Substitutions in a helical minibinder against a Nitrospirota ATPase

A phenylalanine near the end of the target chain stands out from a helix, at the edge of a site rich in leucine and isoleucine. The target is an ATPase from a Nitrospirota bacterium, possibly a single domain of it. Every structure and binding outcome here is a computed prediction, and none is measured at the bench.

Target sequence: MFIRLIAPESLHLGFASAGVECIPVETAQDAWPVIAESIAQPDLAILLIATTIAEPWRAELEQVQASRAFPLILEIPDLAHEPPRGADILSSLMTRFGLKV

Starting binder: QSLAKKQAKKIYKKHKKELKKHPELKEEAEEFVEDAEEFEEAMDEIVEEAEEQGKSEEEIEELEDMMGMQYIVFLAYKFSRAMSN

Predicted starting complex, target first:
Amino acid sequence: MFIRLIAPESLHLGFASAGVECIPVETAQDAWPVIAESIAQPDLAILLIATTIAEPWRAELEQVQASRAFPLILEIPDLAHEPPRGADILSSLMTRFGLKV
Amino acid sequence: QSLAKKQAKKIYKKHKKELKKHPELKEEAEEFVEDAEEFEEAMDEIVEEAEEQGKSEEEIEELEDMMGMQYIVFLAYKFSRAMSN
Repeated sequence: MFIRLIAPESLHLGFASAGVECIPVETAQDAWPVIAESIAQPDLAILLIATTIAEPWRAELEQVQASRAFPLILEIPDLAHEPPRGADILSSLMTRFGLKV
Repeated sequence: QSLAKKQAKKIYKKHKKELKKHPELKEEAEEFVEDAEEFEEAMDEIVEEAEEQGKSEEEIEELEDMMGMQYIVFLAYKFSRAMSN
């Protein structure tokens, strides 16, 4: 199982150093073929997409998420943004596994 | 046993060490450690809850793998933020 990031190169450094496979996409309009190919990967556990890249495709991404359990699709905001707390991130995963919060 | 959790712990140690090389990032390094420890505590609590709810060993192993991968993502993002300041 692996993790993939679809994002502008400016976001890659910390993710690549953590072993995340990073695919450079600078223009959101060009992103769907890479997103669709990623979703078709049988071993992909988590697909990370920069918010700026994901924005025009949210309707399509919502349909994919409604019809598939995996990959887990997450948006990554720019680095100035404070991320959610770990407990909040994990509560979504608990719900997918049918655990009571 | 979870390969993702083991890898996440290696990444945590690597990133903590790298942040310590930058004394100007002392507050960022402290926040990174605190946030990572809270994440690990939350993961432990979730495993305990899954055991209490009677989840199978296979279900718990899958959960731990997914939590480990989420932890990798969390660590990568927090490290990137810390280094960008």

The binder has three helices, and the third makes most of the contacts. Substitutions always refer to the binder. Each mutant is compared with the parent sequence, meaning the best design so far.

Q70L replaces a helix 3 glutamine that lies against target I89 and L93. This mutant is predicted to bind far more tightly and becomes the parent sequence. The leucine keeps both neighbors and adds target I46 and L90, probably because this greasy patch suits a hydrocarbon better than an amide that needs hydrogen-bond partners.

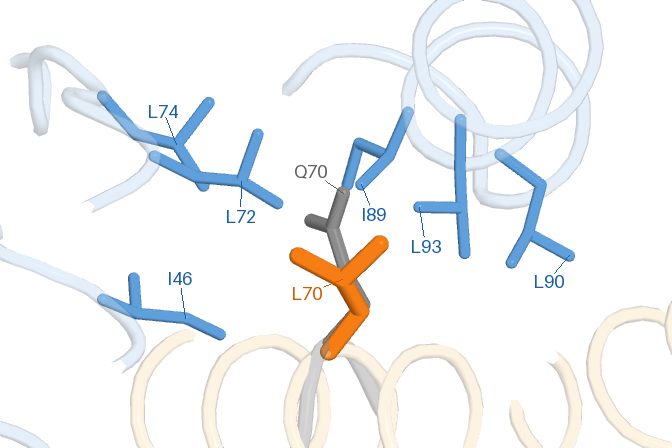
Q70L beside target I46, I89, L90 and L93, with the old side chain gray, the new one orange and target residues blue. Dashes in these pictures mark polar contacts in a single prediction; the text counts only contacts that most of the models share.

S80A removes a helix 3 hydroxyl from a residue that hydrogen bonds to the backbone of target G14 and touches target L79. The mutant is expected to bind worse and is dropped. Alanine still meets L79, but the bond is gone, as is one from binder K14 to the target S17 backbone. These losses may explain the decline.

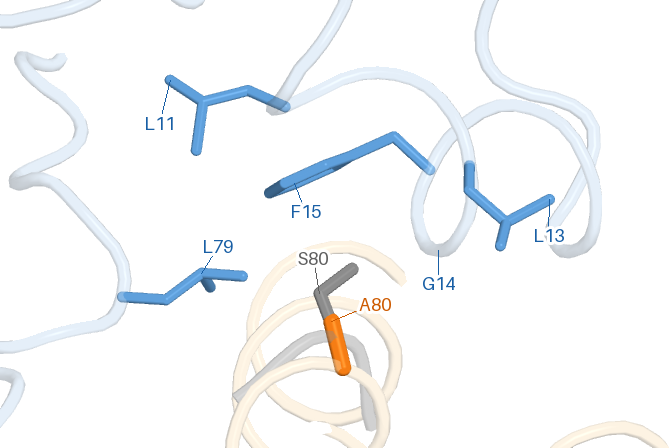
S80A with target G14, F15 and L79.

V73Y puts an aromatic ring where a helix 3 valine rests on target strand residues I3 and L48. Modelled binding is severely impaired, so valine stays. Tyrosine reaches target F15, L48, L74, I76 and I89, yet binder M69 and I72 both let go of target I3. The ring seems to prop the helix away from its seat.

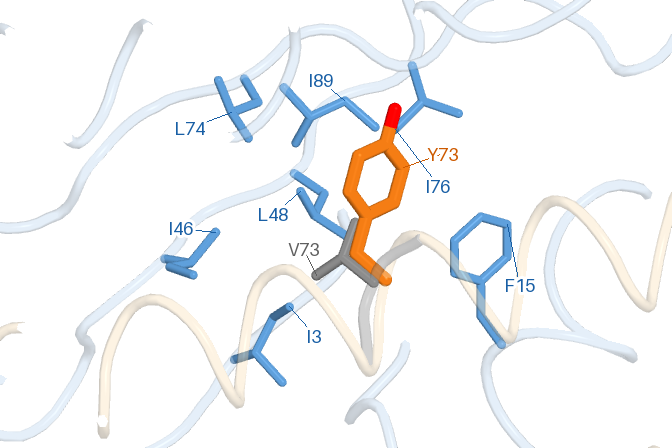
V73Y among target I3, F15, L48, L74, I76 and I89.

Q7L alters a helix 1 glutamine that only grazes target A18. The prediction is a looser binder, and the parent sequence stands. Leucine finds no lasting partner on the target, and the contacts offer little explanation for the loss.

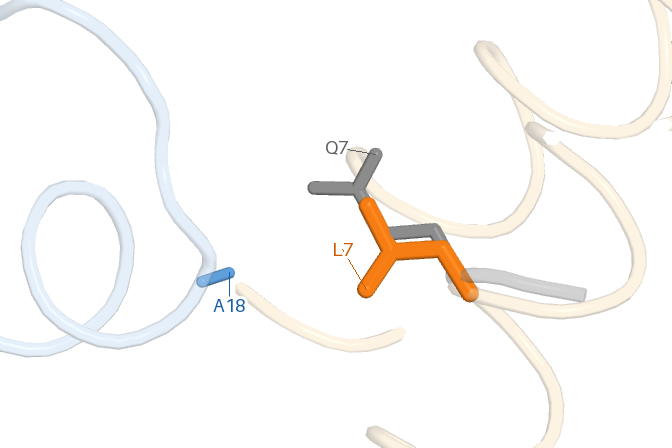
Q7L near target A18.

L63N, L70E and F79S together make helix 3 more polar. Binder L63 touches target L93 and F97, L70 sits among target I46, I89, L90 and L93, and F79 brushes target G14 and S17. Binding should weaken sharply, and the mutant is discarded. No reliable bound structure emerges. Burying a charge at position 70 is a plausible cause, though the substitutions cannot be separated.

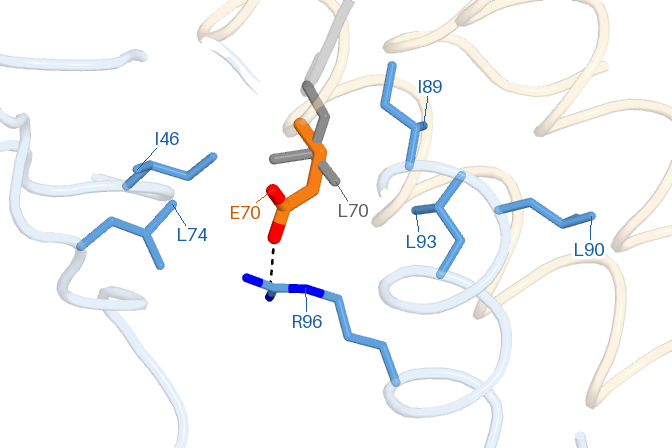
L70E with target I46, I89, L90, L93 and R96.

Q53D shortens and charges a helix 2 residue lying against target L99. Predicted affinity is about that of the parent sequence, which is retained. Aspartate still touches L99, while binder E49 gains a hydrogen bond to the target K100 backbone and binder M69 loses target M1, with no evident net effect.

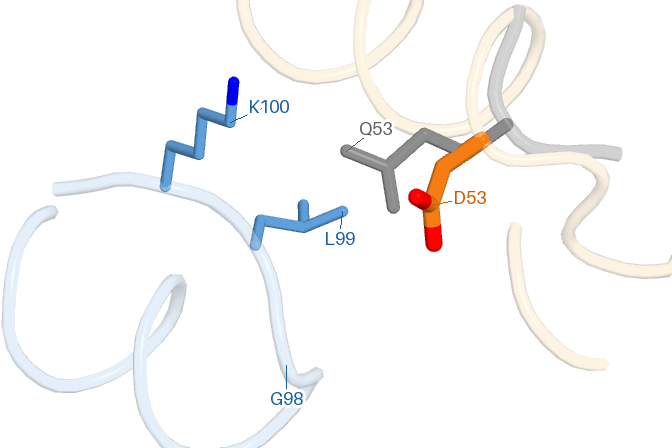
Q53D beside target G98, L99 and K100.

E62M removes the charge from a helix 3 residue that leans on target F97. The mutant is computed to bind about as well and is not kept. Methionine holds F97 and adds target M1, but the bond from binder S80 to target G14 disappears. Either these changes offset each other or neither matters much.

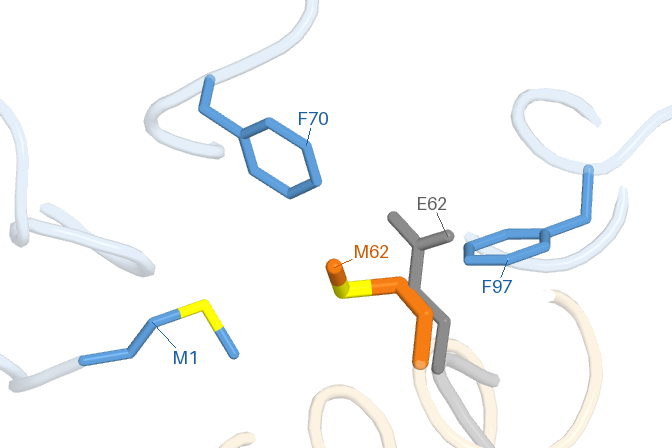
E62M with target M1, F70 and F97.

V73L lengthens the valine that rests on target I3 and L48. Modelled binding falls steeply, and valine again stays. The complex has no dependable placement to inspect. Taken with tyrosine, this suggests a tight space that rejects larger side chains, even purely nonpolar ones.

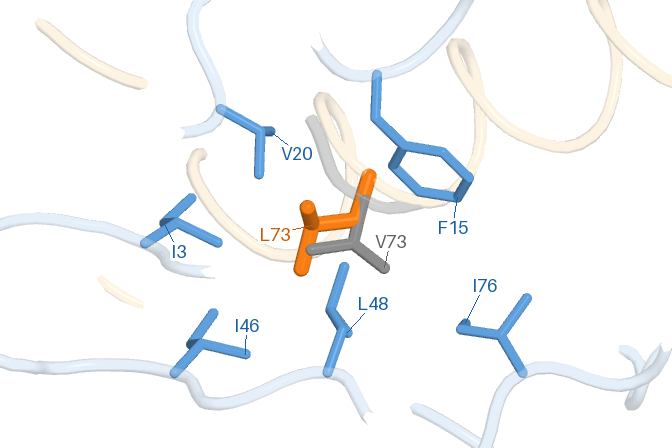
V73L among target I3, F15, I46, L48 and I76.

M69F, L70H and A76G are combined in helix 3. Binder M69 touches target M1, I3 and A45, L70 fills its nonpolar patch, and A76 meets target F15. The mutant is likely to bind far more loosely and is set aside. Phenylalanine trades target A45 for I46, histidine keeps only target I89 and L93, and glycine hardly reaches target F15. Poorer packing and a more flexible helix could both contribute.

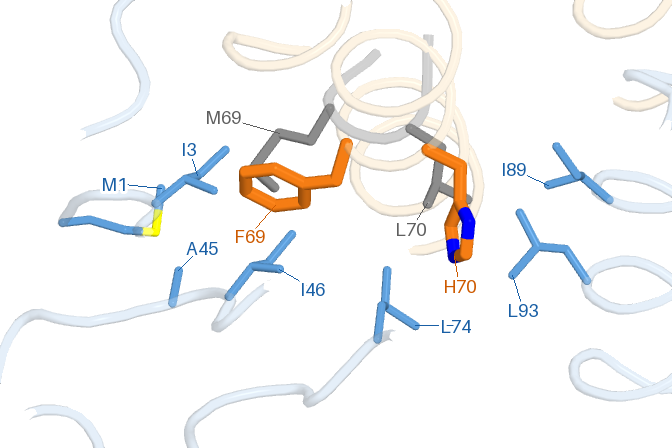
L70H and M69F with target M1, I3, A45, I46, I89 and L93.

H15F changes a helix 1 histidine that skims target G14, S17 and A18. Binding is predicted to strengthen, and this mutant becomes the parent sequence. The phenyl ring settles onto S17 and A18, and binder M66 gains contact with target F97. A larger, less polar ring probably covers those small target residues more effectively.

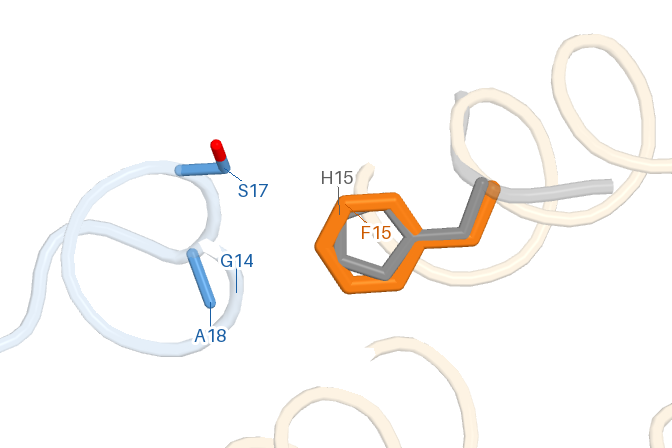
H15F against target G14, S17 and A18.

L70Q restores the original glutamine where leucine now contacts target I46, L72, I89 and L93. Predicted binding is much weaker, so leucine remains. Glutamine holds only L93, and binder L63 loses its own contact with that residue. The reversal supports the inference that this position needs nonpolar bulk.

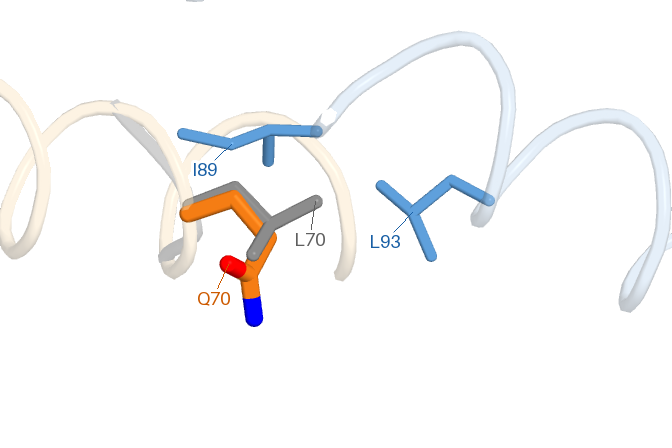
L70Q with target I89 and L93, the old binder overlaid on the new pose.

M66L, A76L and R81L place leucines along helix 3. Binder M66 touches target F70, L72, L93 and F97, and A76 meets target F15. Binder R81 lies against target L79 and P83 and hydrogen bonds to the backbone of target L79 and H81. The mutant is expected to bind far worse and is dropped. With no credible bound structure, crowding at 66 or 76 and lost bonds at 81 remain guesses.

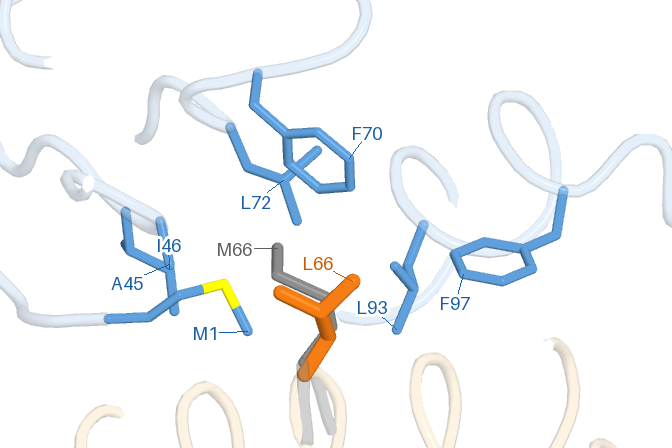
M66L among target A45, I46, F70, L72, L93 and F97.

L63A, F74R and Y77M change other large helix 3 residues. Binder L63 touches target L93 and F97, and F74 covers target G86 and I89. Binder Y77 nestles among target F15, I76, P77, L79 and P83, bonding to the backbone of target D78 and H81. Computed binding is badly impaired, and the parent sequence stands. The binder has no trustworthy placement. Lost packing, an added charge and the missing hydroxyl may each play a part.

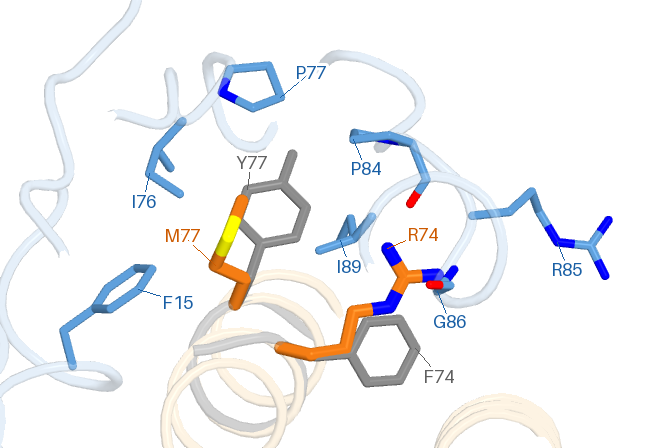
Y77M and F74R with target F15, I76, P77, G86 and I89, the mutant overlaid on the earlier design's pose.

Q53D returns, now in the parent sequence carrying H15F, where the glutamine still touches target L99. This time the prediction is looser binding, and the substitution is left out. Aspartate keeps L99 and binder E49 again bonds to target K100, but binder M66 loses target F97. The contacts do not clearly explain why the outcomes differ.

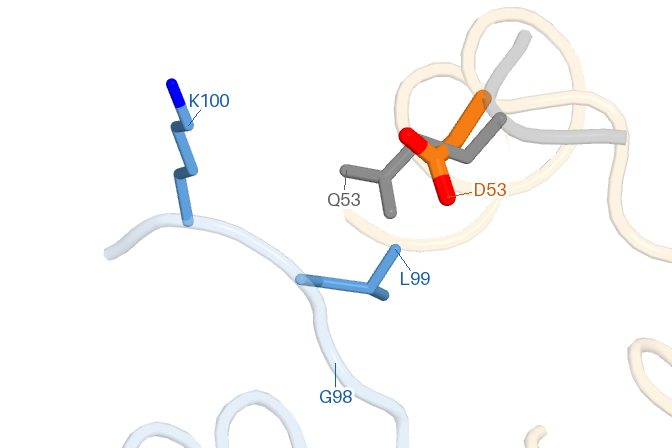
Q53D with target G98, L99 and K100.

L70S puts a small hydroxyl side chain in place of the leucine among target I46, L72, I89 and L93. Binding should weaken greatly, so leucine is kept. Serine scarcely reaches those residues, and binder L63 again loses target L93. It is probably both too short and too polar for the space.

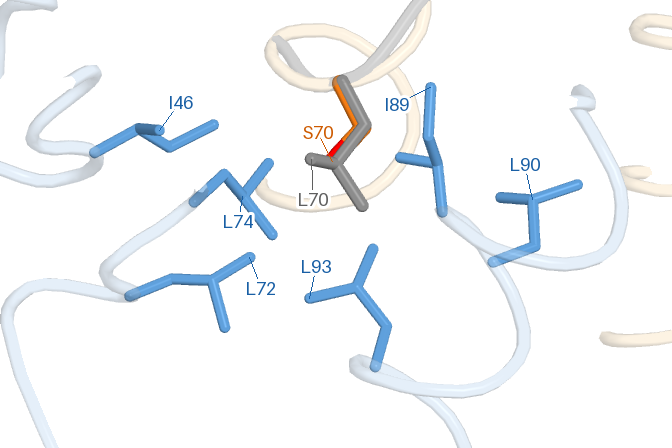
L70S among target I46, L72, I89, L90 and L93.

Q7K, A42L and R81H alter each helix in turn. Binder Q7 has no stable target contact, A42 just reaches target L90, and R81 meets target L79 and P83 while bonding to that loop's backbone. This mutant is predicted to bind more tightly and becomes the parent sequence. Lysine grazes target A18, leucine packs against target A87 and L90, and histidine keeps L79 and P83 without the hydrogen bonds. Binder Y77 also gains target P84, and binder S84 gains target L79. The added packing may be responsible, but no single substitution can take the credit.

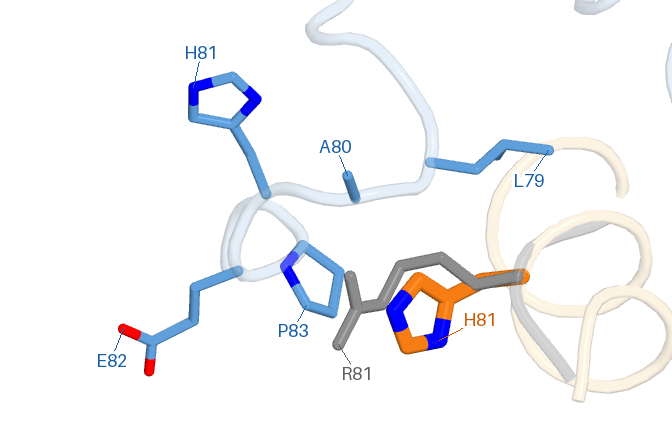
R81H beside target L79, A80, H81, E82 and P83.

E49K reverses the charge of a helix 2 residue in faint contact with target L99 and K100. The mutant is computed to bind about as well and is not carried forward. Lysine hydrogen bonds to the K100 backbone, but a bond near the chain end probably has to compete with water and adds little.

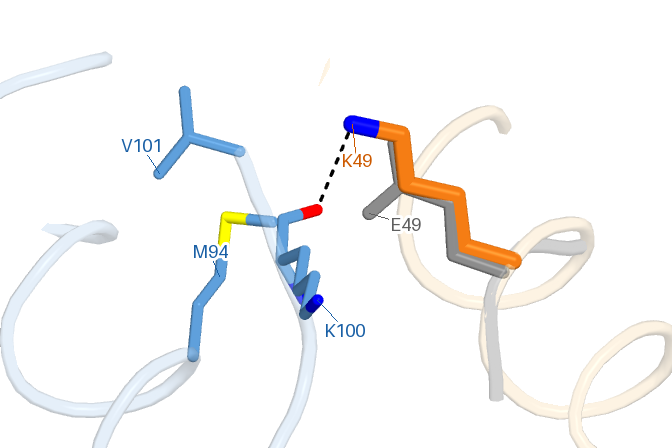
E49K near target M94, K100 and V101.

The best design carries Q7K, H15F, A42L, Q70L and R81H. It is predicted to bind far better than the starting binder, with a confidently modelled interface.

Final binder: QSLAKKKAKKIYKKFKKELKKHPELKEEAEEFVEDAEEFEELMDEIVEEAEEQGKSEEEIEELEDMMGMLYIVFLAYKFSHAMSN

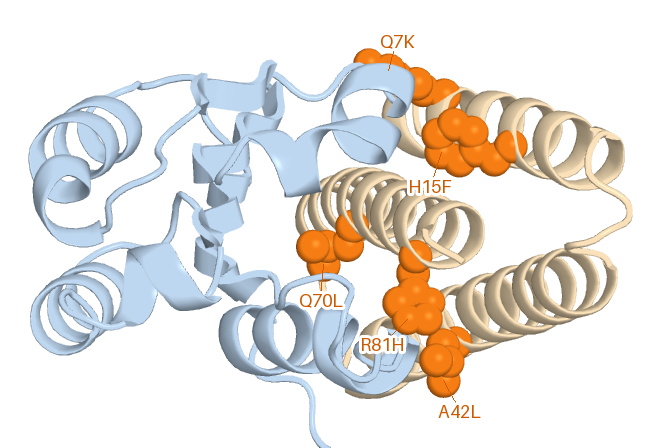
The final complex, with the target pale blue, the binder pale orange and side chains that differ from the start as orange spheres.

The predictions favor a closely fitted nonpolar face on binder helix 3. Position 70 does best with leucine, set among target I46, L72, I89, L90 and L93, and position 73 with a compact valine against target I3 and L48. Binder L63, M66, F74 and Y77 extend that face from target F97 to the loop around target L79, although they are only ever changed in groups. Serine is favored over alanine at 80, where it can bond to target G14.

Outside helix 3, the predictions favor phenylalanine at binder position 15, over target S17 and A18. Binder L42 against target A87 and L90 is supported only together with K7 and H81. They argue against polar or charged residues at 70, larger ones at 73, leucine at 7 and aspartate at 53, and show no gain from lysine at 49 or methionine at 62.